User: The target is a dinitrogenase iron-molybdenum cofactor biosynthesis domain-containing protein from Methanocella.

Target sequence: MKIGVPIVAPNGMASEVNDHFGMSEYFAILDVEGDSVKGLEVIRDSPSLKEHKTPAQLLAEHGVEVVLAGGIGPHMIEELLDRGIKIFRGAAGTVEQAFEDYKAGMLSRAKSI

Starting antibody Fv, numbered sequentially along each chain: VH: DVQLQESGPGLVKPSQSLSLTCSVTGYSITSGYYWSWIRQFPGNKLEWMGYISYYGRILFNPSLKSRFSITRDTSKNQFFLKLNSVTTEDTATYYCTRFDIDYDYFDFWGQGTSVTVSS VL: DIQLTQTTSSLSASLGDRVTISCRASQDIDKYLNWYQQKPDGTVKLLIYYGKNLQSGVPSRFTASGSGRDYSLAISNLEQEDIATYFCQQSSSLPLTFGGGTKLEIK

Computed backbone of the complex, before any changes:
Amino acid sequence: MKIGVPIVAPNGMASEVNDHFGMSEYFAILDVEGDSVKGLEVIRDSPSLKEHKTPAQLLAEHGVEVVLAGGIGPHMIEELLDRGIKIFRGAAGTVEQAFEDYKAGMLSRAKSI
Amino acid sequence: DVQLQESGPGLVKPSQSLSLTCSVTGYSITSGYYWSWIRQFPGNKLEWMGYISYYGRILFNPSLKSRFSITRDTSKNQFFLKLNSVTTEDTATYYCTRFDIDYDYFDFWGQGTSVTVSS
Amino acid sequence: DIQLTQTTSSLSASLGDRVTISCRASQDIDKYLNWYQQKPDGTVKLLIYYGKNLQSGVPSRFTASGSGRDYSLAISNLEQEDIATYFCQQSSSLPLTFGGGTKLEIK
Repeated sequence: MKIGVPIVAPNGMASEVNDHFGMSEYFAILDVEGDSVKGLEVIRDSPSLKEHKTPAQLLAEHGVEVVLAGGIGPHMIEELLDRGIKIFRGAAGTVEQAFEDYKAGMLSRAKSI
Repeated sequence: DVQLQESGPGLVKPSQSLSLTCSVTGYSITSGYYWSWIRQFPGNKLEWMGYISYYGRILFNPSLKSRFSITRDTSKNQFFLKLNSVTTEDTATYYCTRFDIDYDYFDFWGQGTSVTVSS
Repeated sequence: DIQLTQTTSSLSASLGDRVTISCRASQDIDKYLNWYQQKPDGTVKLLIYYGKNLQSGVPSRFTASGSGRDYSLAISNLEQEDIATYFCQQSSSLPLTFGGGTKLEIK
């Protein structure tokens, strides 16, 4: 299973969660088996790119199934849901902390309006 | 440079339908962004009416219910507003806008077109 | 729906002054708040996004702050071109909503 997390800057599992999903330049993609992270990839998204490609498009292209987000706008939520990506809100601190909070059921699942 | 321009009738009779066109230049409406209608009532109140996404998904302000529809002609790079069963309360300046879902803002606005609903 | 309240509907100030325009949301919007300028001719321009970020091409005399429910826009060294109506707008939840506007006049 692949989990996407918006991050401020690359720093492995210690990367800080970016509190604005759509403005995030970087995303960590966790390759998760059971309760363990087996790998971490960082992808870059720049809103200044000439071709407009949303974070939802990028994450879907990388096979992401779940997103852990701090703050996220309603229309970005809908774009992710349209692509079959589940969204959990309330992620904070590091990627490691966000993953632990996800496993513990501490994050809120986002739903379609 | 991206430009949006509204066009359509300035006067519509009550109970008829209002139809407006937004013509977009400098960016293809199928390449990205959400394409939106906003109206401004007398007294300055702004209301977001709805949008159509670059891939054709539509969402409306619930306040407009079944009266509002939005369509597009991708070959002409245009999108359209239709508002049915208008009343004098629909008198407003209508803007077409581009909404950036990454940044969550309206970055380009048309000049606005005044529509009066009157007998 | 999230209501945005701009309690001041009209301001009058002098060239070179500093003014502050307030916007209060009916619930926490987590900095998903933008500011727009509407000139007297009806032209609308984005000034500030996500609570405090200055849009490209906007003069640095425009600043903004806020969090939770309370947000403000400040304009320093007022110029004649700042005659406009200023609107806040939230993108935290649908439907997207606007404040009632604050009209700025230069006396």

Model: Every structure and outcome discussed here is a prediction from a structural model, plausible but unverified by measurement.

User: If I introduce heavy Y27T in the first trial, does binding go down?

Model: No, it is predicted to rise sharply. Y27, in CDR-H1, only grazes the target's H52, and threonine makes no lasting contact. Nearby, though, heavy G32 gains backbone hydrogen bonding to H52, so the smaller residue may let the loop settle against the target. Heavy Y34 stops packing on the target's E79 and heavy Y54 loses its hydrogen bond to Q57, apparently at little cost. Y27T enters the baseline.

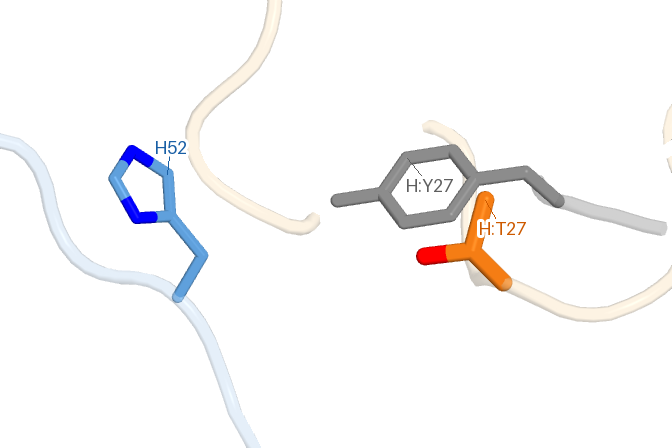
Heavy Y27T beside the target's H52, with the old side chain gray, the new one orange and target residues blue. Throughout, dashed lines are the polar contacts of just the one model drawn; the description keeps to bonds found in a majority of the models.

User: What happens to binding when the binder carries heavy F99I?

Model: It probably deteriorates badly. F99, in CDR-H3, packs against H75 on a target helix, and with isoleucine the model finds no reliable binding arrangement. A flat aromatic ring may cover the histidine in a way that a shorter, branched side chain cannot. F99 stays.

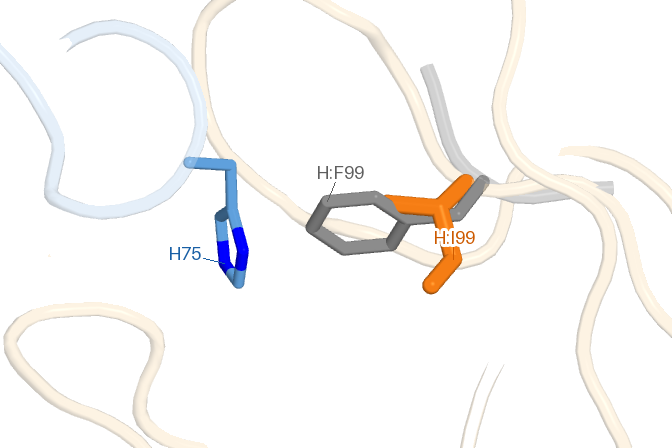
Heavy F99I laid onto the earlier design's pose, with the target's H75.

User: Does heavy D104L leave binding intact?

Model: No, it is predicted to impair binding. This CDR-H3 aspartate sits at the edge of contact with the target's H20, G73 and H75. Leucine packs on H20 and M23, but with the antibody docked differently. The new hydrophobic contacts seem not to make up for disturbing the original fit, and D104 is kept.

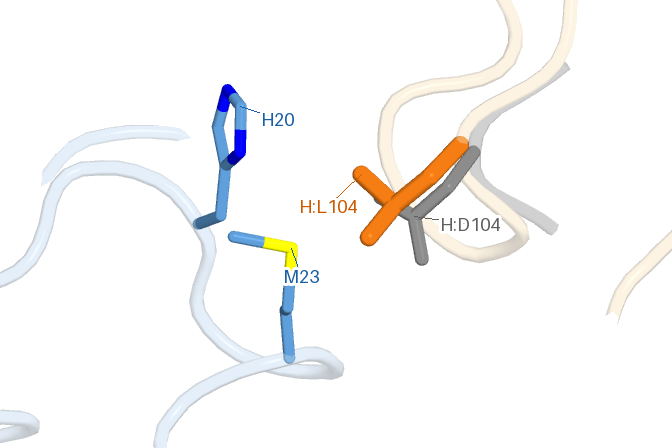
Heavy D104L with the target's H20 and M23, the old binder laid onto the new pose.

User: If I introduce heavy Y54E, does binding go down?

Model: Yes, the prediction drops steeply. Y54, in CDR-H2, hydrogen-bonds to the target's T54, E79 and R83 while packing on T54, Q57 and E79. Glutamate yields no dependable pose. It could in principle pair with R83, but it removes the ring and brings a negative charge toward E79, either of which may hurt. The tyrosine remains.

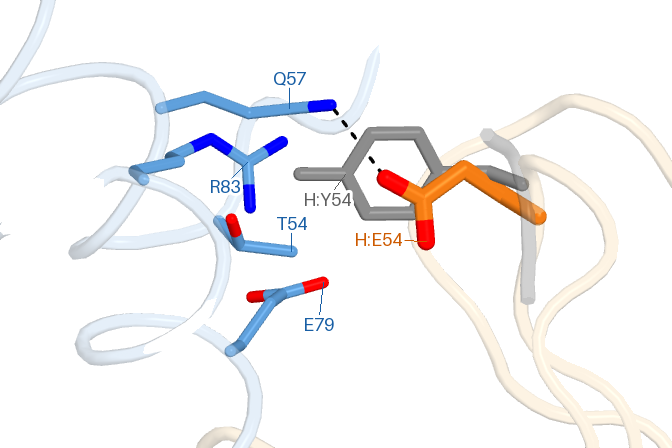
Heavy Y54E with the target's T54, Q57, E79 and R83.

User: What happens to binding with light K31G?

Model: It probably stays level. In the starting design this CDR-L1 lysine forms a salt bridge with the target's D19, but in the current baseline it has no persistent contact, and neither does glycine. There seems to be little to lose here, and the baseline is unchanged.

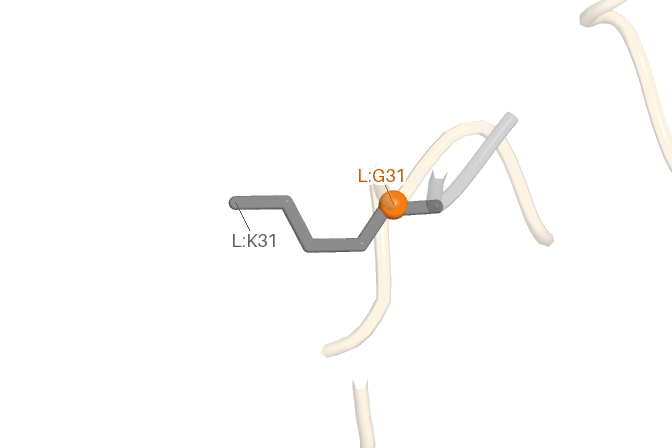
Light K31G, with no target residue close enough to be drawn.

User: Does heavy D104R leave binding intact?

Model: No, predicted binding suffers severely. Aspartate only brushes the target's H20, G73 and H75, yet arginine leaves the model without a convincing complex. Both leucine and arginine are larger and remove the negative charge, so the position may need a small or acidic residue. D104 stays.

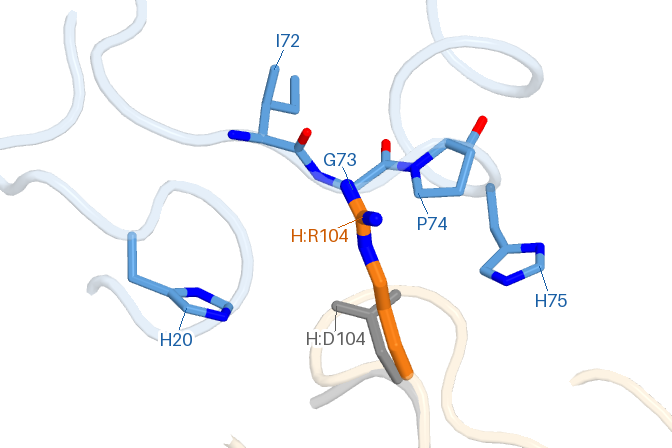
Heavy D104R laid onto the earlier design's pose, with the target's H20 and I72 through H75.

User: If I introduce heavy Y55A, does binding go down?

Model: No, it is predicted to hold steady. Y55, in CDR-H2, packs on the target's E79 and D82 and hydrogen-bonds to D82. Alanine keeps none of this, which suggests that these contacts add little net benefit, unlike those of neighboring heavy Y54. With no gain, the substitution is not carried forward.

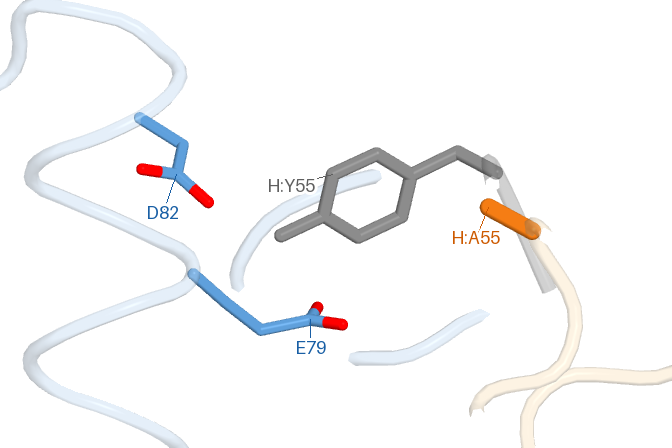
Heavy Y55A with the target's E79 and D82.

User: What happens to binding when the binder carries heavy F99K?

Model: It probably falls a long way. The ring's packing on the target's H75 is gone, and no credible pose emerges. Burying a charge could be costly, but uncharged isoleucine fares badly too, so the likelier common cause is the missing aromatic ring. The baseline keeps F99.

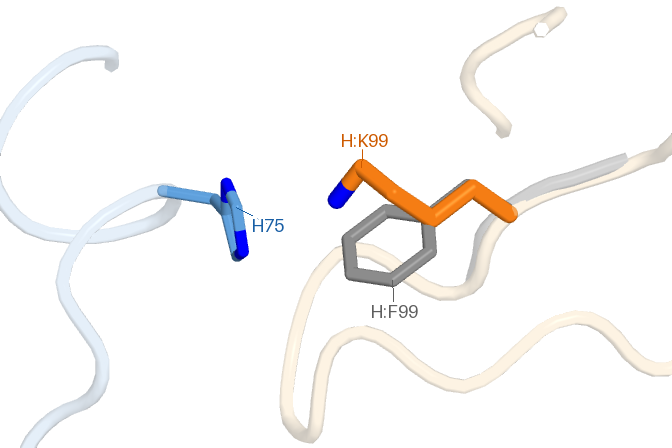
Heavy F99K laid onto the earlier design's pose, with the target's H75.

User: Does heavy R57K leave binding intact?

Model: Yes, and the model predicts an improvement. At this CDR-H2 position, arginine and lysine both form salt bridges with the target's E78 and D82 and pack on D82. A positive charge suits that acidic helix face, but the matching contacts do not explain why lysine does better. R57K joins Y27T in the baseline.

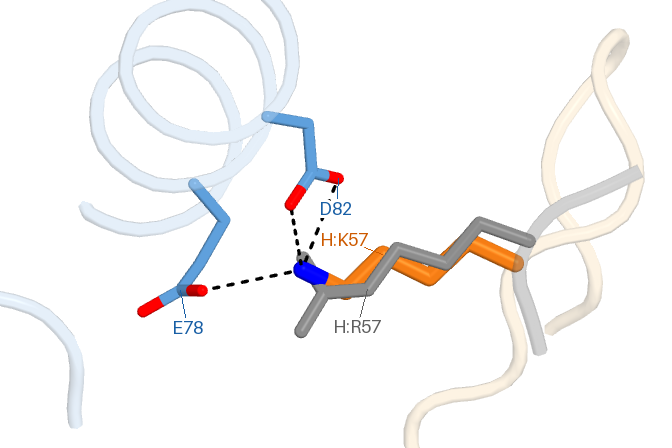
Heavy R57K with the target's E78 and D82.

User: If I introduce heavy Y54Q, does binding go down?

Model: Yes, the expected drop is large. Glutamine keeps a hydrogen bond to the target's E79 but loses the one to R83, along with the packing on T54, Q57 and E79. Heavy Y55 trades its E79 and D82 contacts for a hydrogen bond to R83, and heavy Y34 packs on E79, without rescuing the design. Glutamine is neutral, so charge alone is unlikely to explain the glutamate result. Y54 is retained.

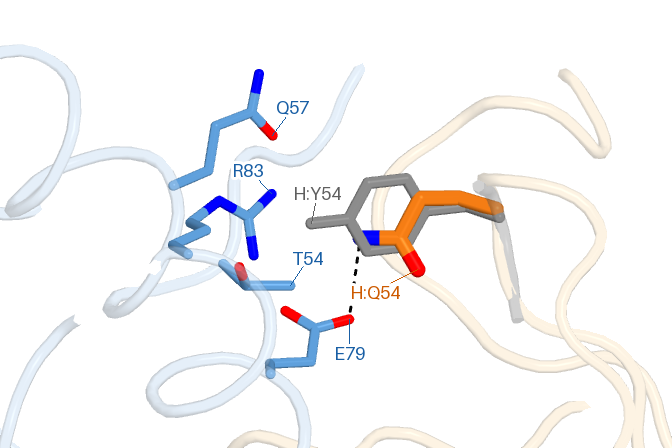
Heavy Y54Q with the target's T54, Q57, E79 and R83.

User: What happens to binding with light P95T?

Model: It probably improves a great deal. Neither residue at this CDR-L3 position holds a contact with the target. However, neighboring light L94 gains a backbone hydrogen bond to the target's H75 and packs on E78, and light Y32 hydrogen-bonds to the backbone of G73. Heavy D104 loses a hydrogen bond to H20, while light D30 is no longer close to the like-charged D19. Removing proline's backbone constraint may let the loop fit better. P95T is added to the baseline.

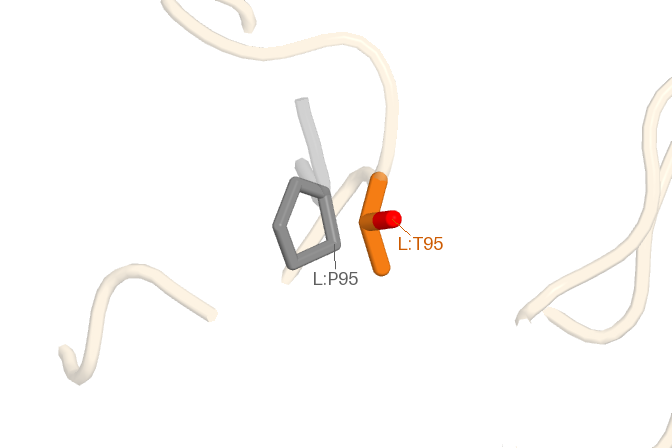
Light P95T, with no target residue near enough to be drawn.

User: Does heavy D102Y leave binding intact?

Model: No, predicted binding weakens. D102, in CDR-H3, hydrogen-bonds to the target's H52 and packs on P55, though it lies near the negative D45. Tyrosine removes that repulsion, hydrogen-bonds to D45 and the K53 backbone, and packs on D45 and H52 through P55. Heavy Y33 and light S93 also gain hydrogen bonds, to H52 and H75 respectively. The richer contacts do not explain the decline, although losing aspartate's own bond to H52 may contribute. D102 stays.

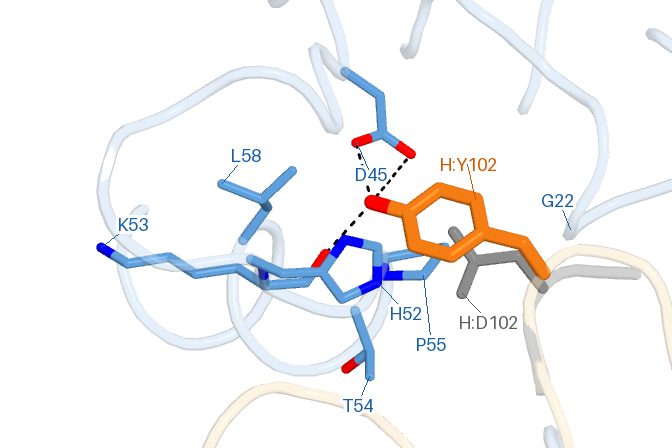
Heavy D102Y with target residues including D45, H52, K53, T54 and P55.

User: If I introduce heavy Y54L, does binding go down?

Model: Yes, it is computed to fall sharply. Leucine merely skims the target's Q57, giving up tyrosine's packing and its hydrogen bonds to T54, E79 and R83. Heavy K57 also loses its salt bridge to E78, while heavy D102 gains packing on G22. Acidic, neutral polar and aliphatic replacements all do poorly, suggesting that the site needs tyrosine's ring and hydroxyl together. The baseline stands.

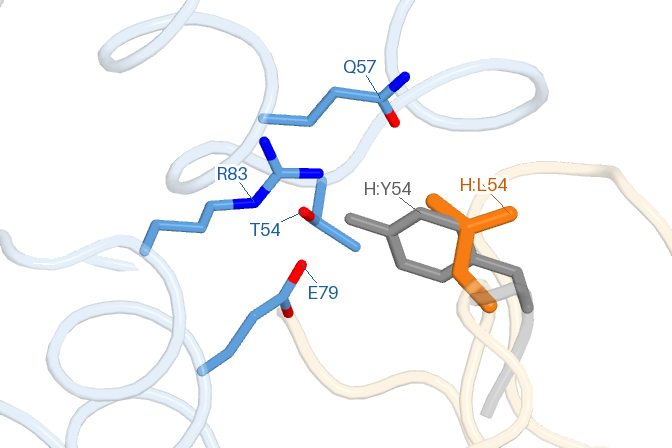
Heavy Y54L with the target's T54, Q57, E79 and R83.

User: What happens to binding when the binder carries light Y49F?

Model: It probably stays about the same. This framework tyrosine packs on the target's M23, and phenylalanine does likewise, so the hydroxyl appears dispensable. Light S93 gains a backbone hydrogen bond to H75 without evident benefit. Y49 remains in the baseline.

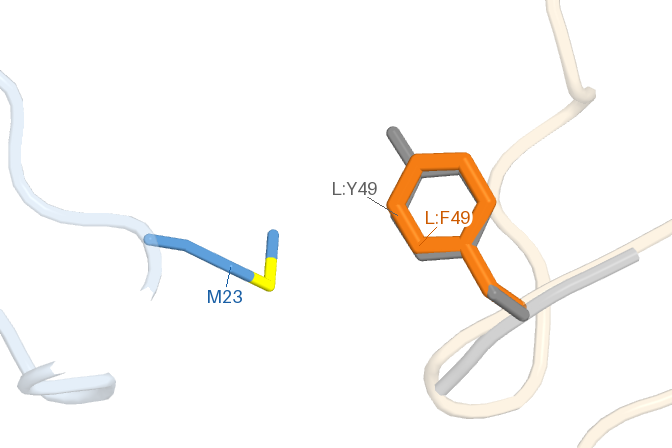
Light Y49F with the target's M23.

User: Does light L94Q leave binding intact?

Model: Yes, it is essentially untouched in the prediction. In CDR-L3, glutamine exchanges leucine's packing on the target's P74, H75 and E78 for a hydrogen bond to E78, and keeps the backbone bond to H75. Light S93 also bonds to H75, while heavy K57 stops packing on D82 and light Y32 loses its bond to G73. Gains and losses seem to cancel, and L94 is kept.

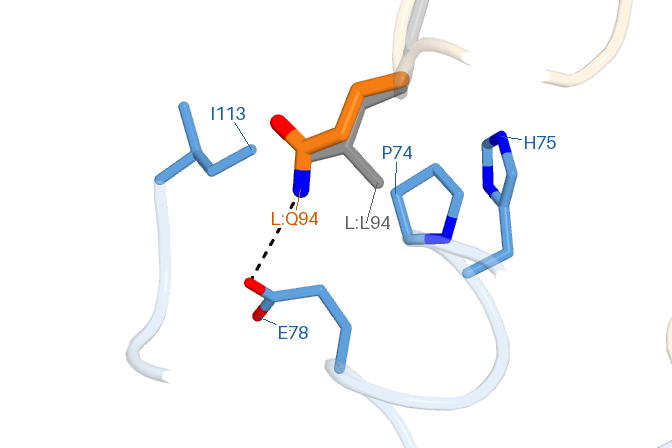
Light L94Q with the target's P74, H75, E78 and I113.

User: Which design comes out best overall?

Model: The one carrying heavy Y27T, heavy R57K and light P95T. It is predicted to bind far better than the start, with a confidently modelled interface.

Final sequence: VH: DVQLQESGPGLVKPSQSLSLTCSVTGTSITSGYYWSWIRQFPGNKLEWMGYISYYGKILFNPSLKSRFSITRDTSKNQFFLKLNSVTTEDTATYYCTRFDIDYDYFDFWGQGTSVTVSS VL: DIQLTQTTSSLSASLGDRVTISCRASQDIDKYLNWYQQKPDGTVKLLIYYGKNLQSGVPSRFTASGSGRDYSLAISNLEQEDIATYFCQQSSSLTLTFGGGTKLEIK

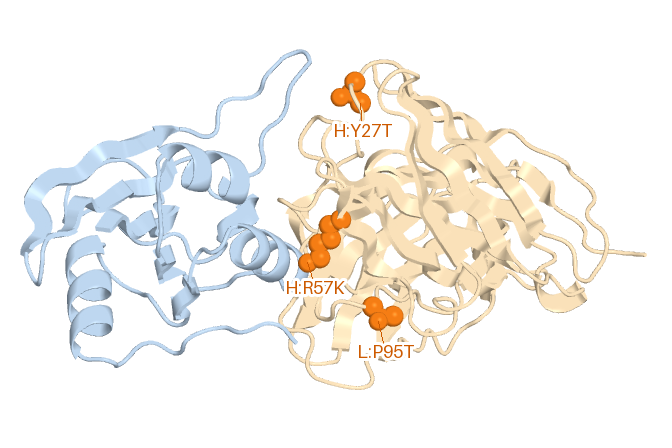
The whole final complex, with the target pale blue, the binder pale orange and side chains that differ from the start as orange spheres.

User: What does this target want from a binder?

Model: The predictions favor a tyrosine at heavy 54, bridging the target's T54, Q57, E79 and R83, and an aromatic ring at heavy 99 against H75. They favor lysine over arginine at heavy 57, facing E78 and D82, and aspartate over the bulkier residues tried at heavy 102 and 104. Threonine is preferred at heavy 27 and light 95, seemingly because it helps neighboring backbone reach the target's H52 and H75.

Heavy 55 and light 31 tolerate small residues, light 49 takes either tested ring against M23, and light 94 accepts leucine or glutamine. The predictions argue against removing the rings at heavy 54 and 99, enlarging heavy 104, or assuming that more contacts mean tighter binding.